A phenylalanine juts from a helix of the ribonuclease P protein component of Bacillus velezensis, and the nanobody examined here gathers several side chains around it. Every structure and outcome that follows comes from a structure prediction model, so real binding may behave differently.

Target: MKKRNRLKKNEDFQKVFKRGTSMANRQFVLYTLDQPKQEELRVGLSVSKKIGNAVVRNRVKRLIRQAVQEEKELLKPKDFIIIARKPAGDLSFEETKKSLQHLFRKTSLYKKSSSK

Starting nanobody: QVQLVESGGGLVQAGGSLRLSCAASGFGSIIIAIGWYRQAPGKQRELVAAILDGGLILYADFVKGRFTISRGNAKNTVYLQMNSLSVEDTAVYYCATKYARGELEPAKEYWGQGTQVTVSS

Numbering runs sequentially along each chain and follows no antibody scheme. That phenylalanine is target F17, surrounded by binder A33, L47, A50, L52, L58 and K98. Nearby, the binder's CDR3 makes backbone hydrogen bonds with a target strand at S22 and A24. Each trial alters the incumbent, the best binder so far, and is judged against it.

The first trial, E103Q in CDR3, is a predicted loss. The glutamate lies against target N25 and R26, while glutamine keeps only R26. Giving up a negative charge beside that arginine may be part of the cost.

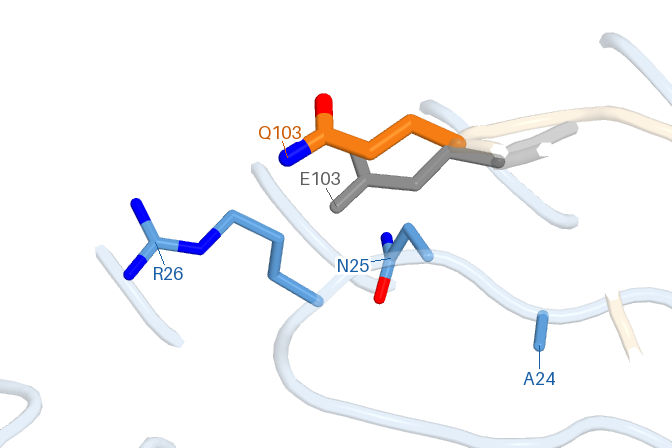
E103Q beside target A24, N25 and R26, with the old side chain gray, the new one orange and target residues blue. These views use one predicted model apiece and draw its polar contacts as dashes; the text follows the consensus of the predictions, so the two can differ.

Combining I32F in CDR1 with L52F and G54A in CDR2 is predicted to be very harmful. Binder A54 reaches target S48, but neither new phenylalanine keeps its predecessor's contact with target Y31, and binder D53 loses its salt bridge to target R85. The rings may be too bulky here, though no one substitution can be blamed.

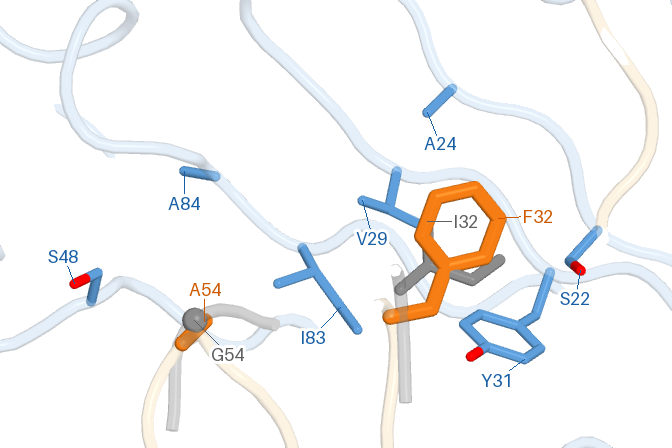
G54A and I32F among target residues including V29, Y31 and S48.

With L52V alone, predicted binding is reduced. Valine touches the same target residues as leucine, F17, Y31 and I83, although binder D53 slips off target V29. The shorter side chain probably fills this hydrophobic patch less snugly.

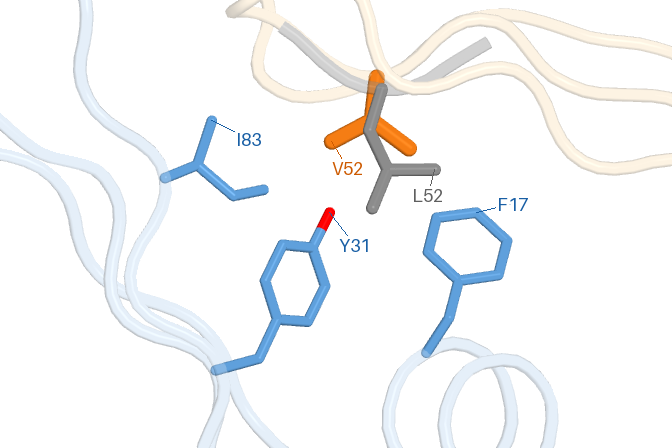
L52V against target F17, Y31 and I83.

P106F in CDR3 brings a predicted gain and is carried forward. Proline meets only target M23, whereas phenylalanine also reaches T21 and T107. The extra surface could help, but so could freeing the backbone from proline in a stretch that pairs with the target's strand.

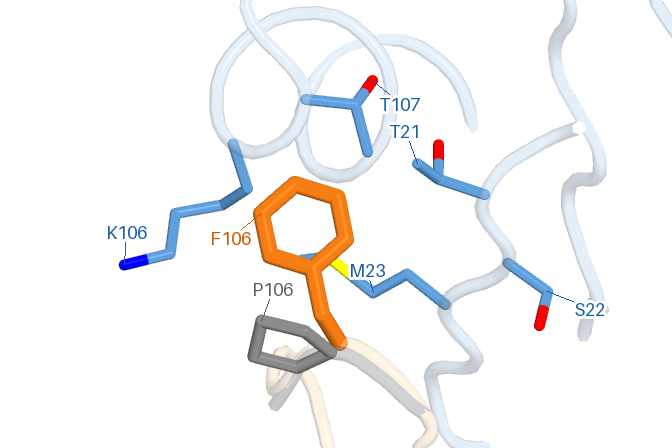
P106F near target T21, M23 and T107.

I30T in CDR1 leaves predicted binding essentially unchanged, and the incumbent stays. Isoleucine only grazes target A24, and the more polar threonine finds no lasting partner, suggesting that this position contributes little.

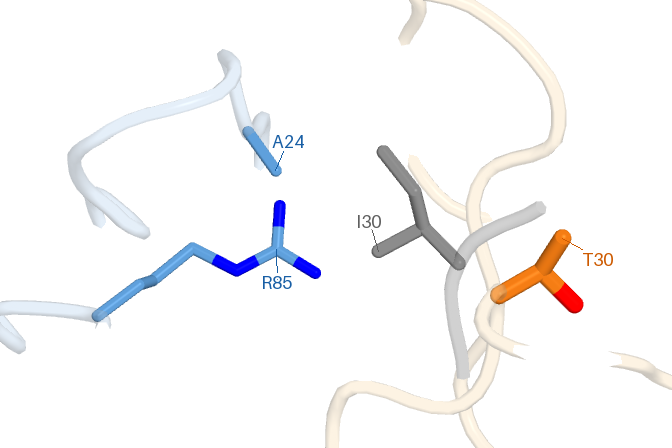
I30T with target A24 and R85.

In CDR2, G55V is predicted to be helpful, and it joins the incumbent. Glycine has no stable contact, while valine settles against target S46, V47, S48 and I83. Binder Y59 also gains a backbone hydrogen bond to target N10. A compact hydrophobic group seems to fill space that glycine leaves empty.

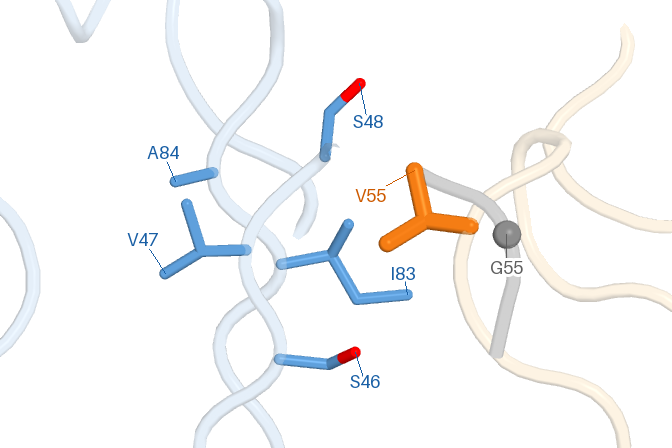
G55V beside target S46, V47, S48 and I83.

The CDR3 substitution E105F gives a large predicted loss. Both side chains merely brush the strand around target M23, so local contacts do not explain it. Elsewhere, binder I32 loses packing against target M23, A24 and Y31, which may reflect a shift in the loops.

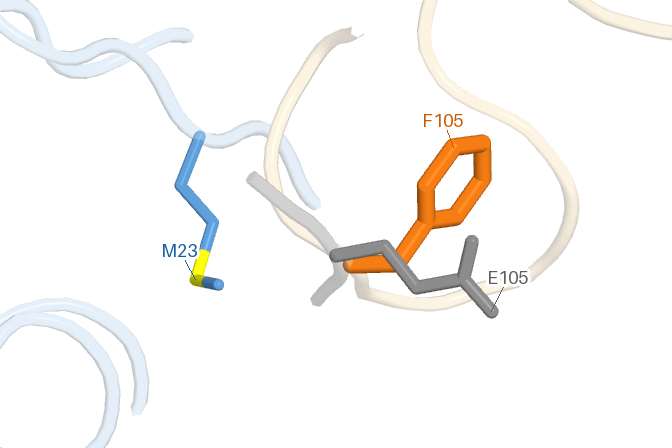
E105F next to target M23.

Lengthening a CDR2 acid with D53E is predicted to be harmful. Glutamate keeps the salt bridge to target R85 and the contacts with V29 and I83, and adds packing against R85. The contacts offer no clear cause, though a longer, more flexible side chain may cost more to hold in place.

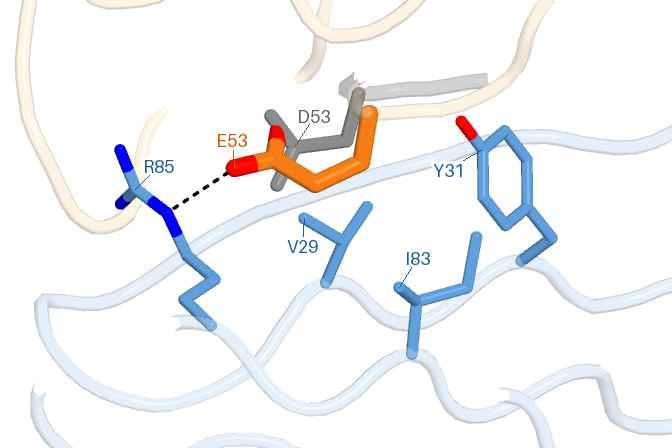
D53E among target V29, Y31, I83 and R85.

The next trial joins I34M in CDR1 with G102R and E103L in CDR3, and predicted binding is improved. All three enter the incumbent. Binder positions 34 and 102 make no consistent target contact before or after, while leucine at 103 keeps target N25 and R26 and adds A24. That broader packing is a plausible contributor, but the trial cannot separate it from indirect effects of the other two.

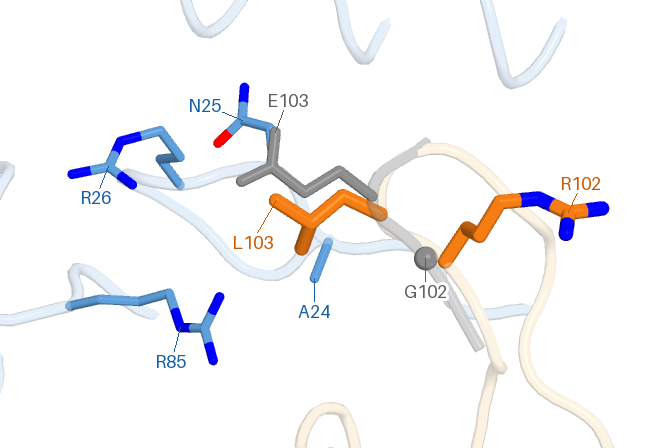
E103L and G102R near target A24, N25, R26 and R85.

Trimming the CDR3 ring with F106A is predicted to be harmless, and the incumbent keeps F106. Alanine gives up target T21 and T107 and only skims S22 and M23. Since those contacts appear dispensable, the earlier gain may owe more to removing proline than to adding a ring.

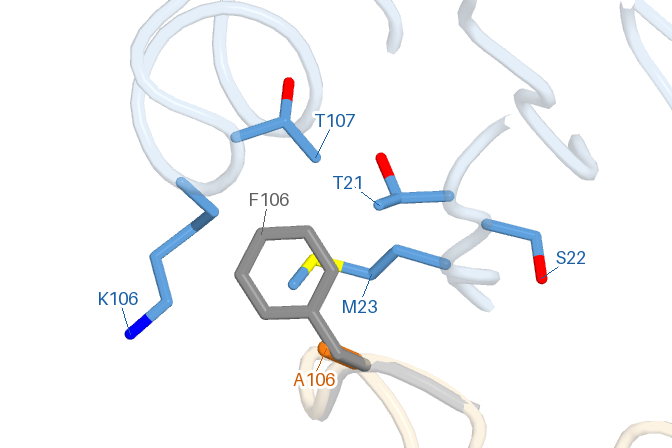
F106A beside target T21, S22, M23 and T107.

Together, V55I and L58Y in CDR2 and L104F in CDR3 sharply reduce predicted binding. Isoleucine loses valine's contacts with target S46 and V47. Tyrosine leaves target F13 and F17 for N10 and Q14, hydrogen bonding to the latter, while binder F104 keeps the old contacts and adds target L103. Poorer hydrophobic packing by CDR2 is a reasonable suspect, though the effects are entangled.

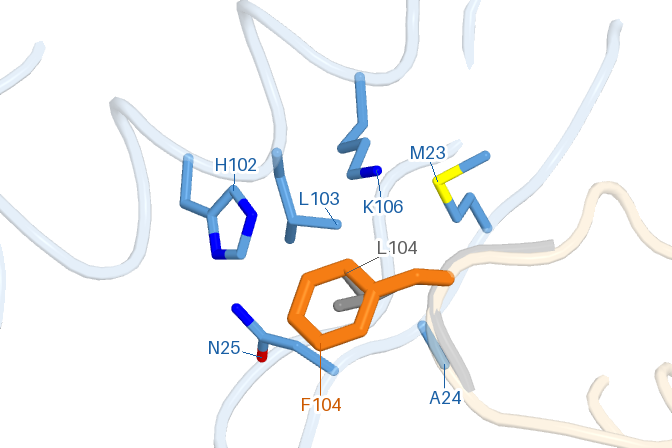
L104F with target A24, N25, H102, L103 and K106.

After F106L, predicted binding is about the same, so the incumbent stands. Leucine retains target M23 but not T21 or T107. As with alanine, the position seems to have little need for an aromatic group.

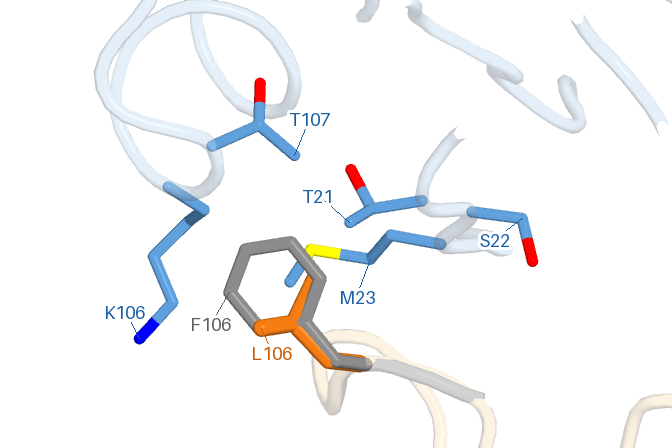
F106L near target T21, M23 and T107.

A trial of L52V and L58Q in CDR2 with L103I in CDR3 produces a large predicted loss. Valine keeps target F17 and Y31 and adds I83, glutamine loses target F13, and isoleucine holds target N25 but drops A24 and R26. L52V was already unfavorable alone, and a polar amide beside the target's aromatic rings may compound the damage.

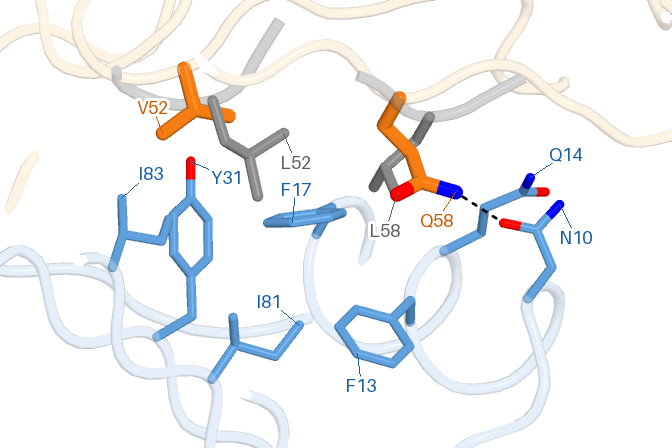
L58Q and L52V around target F13, F17, Y31 and I83.

L56F and L58M in CDR2, made alongside F106G in CDR3, are predicted to be harmful. The phenylalanine at 56 keeps target F13, S46 and I83, and methionine adds target Q14 to F13 and F17. Glycine sheds most of the contacts at 106, but alanine did so without penalty. A floppier backbone or a subtly worse CDR2 fit could be responsible.

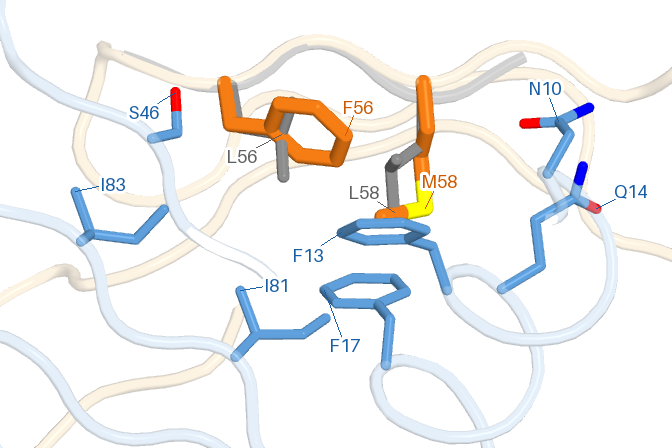
L56F and L58M beside target F13, Q14, F17, S46 and I83.

With L52I and V55L in CDR2 and E105R in CDR3, predicted binding is greatly reduced. Isoleucine keeps target F17 and Y31 and adds I83, and arginine, like the glutamate it replaces, hardly meets the target. The clearest local change is at binder 55, where leucine retains only target S48. Its shape may fit poorly, although any of the three could contribute.

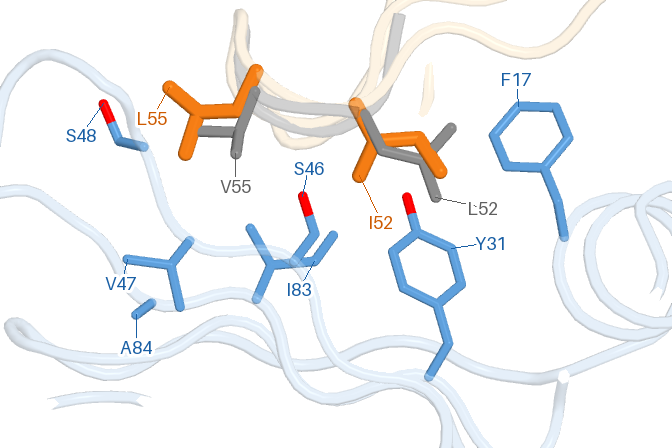
V55L and L52I among target F17, Y31, S46, S48 and I83.

On its own, V55W is a predicted loss. Tryptophan hydrogen bonds to target S46 and still touches V47 and S48, but loses I83. The new bond apparently does not make up for valine's compact fit.

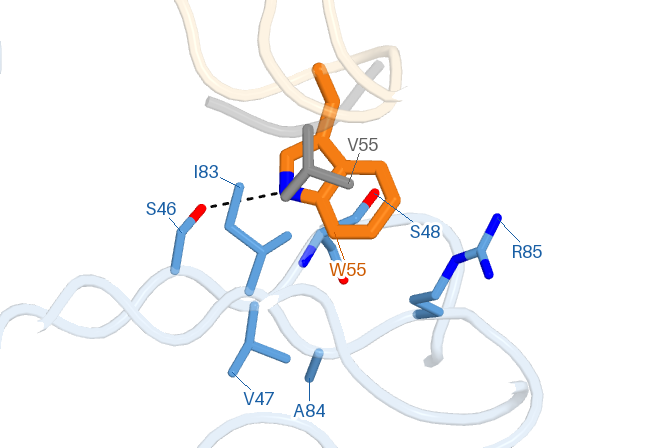
V55W against target S46, V47, S48 and I83.

The best design overall carries I34M, G55V, G102R, E103L and P106F. Its predicted binding is greatly improved over the start, and its interface is modelled with confidence.

Its sequence: QVQLVESGGGLVQAGGSLRLSCAASGFGSIIIAMGWYRQAPGKQRELVAAILDGVLILYADFVKGRFTISRGNAKNTVYLQMNSLSVEDTAVYYCATKYARRLLEFAKEYWGQGTQVTVSS

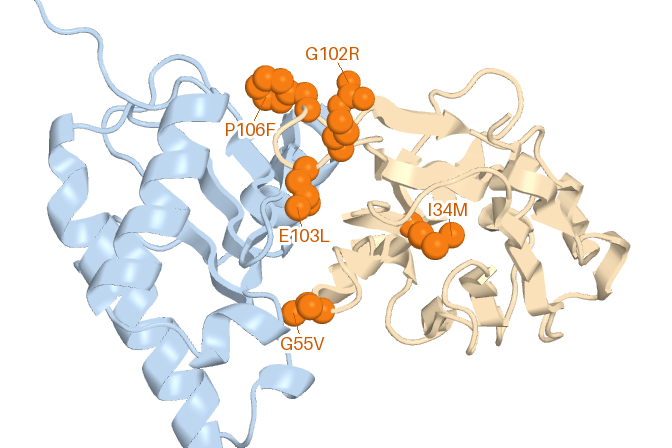
The whole final complex, with the target pale blue, the binder pale orange and side chains that differ from the start as orange spheres.

Against this target, the predictions favor closely fitted aliphatic side chains in the binder's CDR2. That means leucine at 52 against target F17 and Y31, valine at 55 between target S46, V47, S48 and I83, and, on the weaker evidence of combined substitutions, leucines at 56 and 58 around target F13. At binder 53, aspartate is preferred to glutamate for the salt bridge with target R85.

In CDR3, the modelled interface rests on backbone hydrogen bonds from binder L104 and A107 to target A24 and S22. Binder 106 accepts phenylalanine, leucine or alanine about equally, while proline looks less suitable. Leucine at binder 103 belongs to the best combination, though it is never tested alone.

The predictions argue against leaving binder 55 as glycine or enlarging it to tryptophan, shortening 52, and placing glutamine at 103 or phenylalanine at 105. They also suggest caution with aromatic rings at binder 32, 52 and 58, which appear only in combinations with large predicted losses. On this surface, fit seems to count for more than size.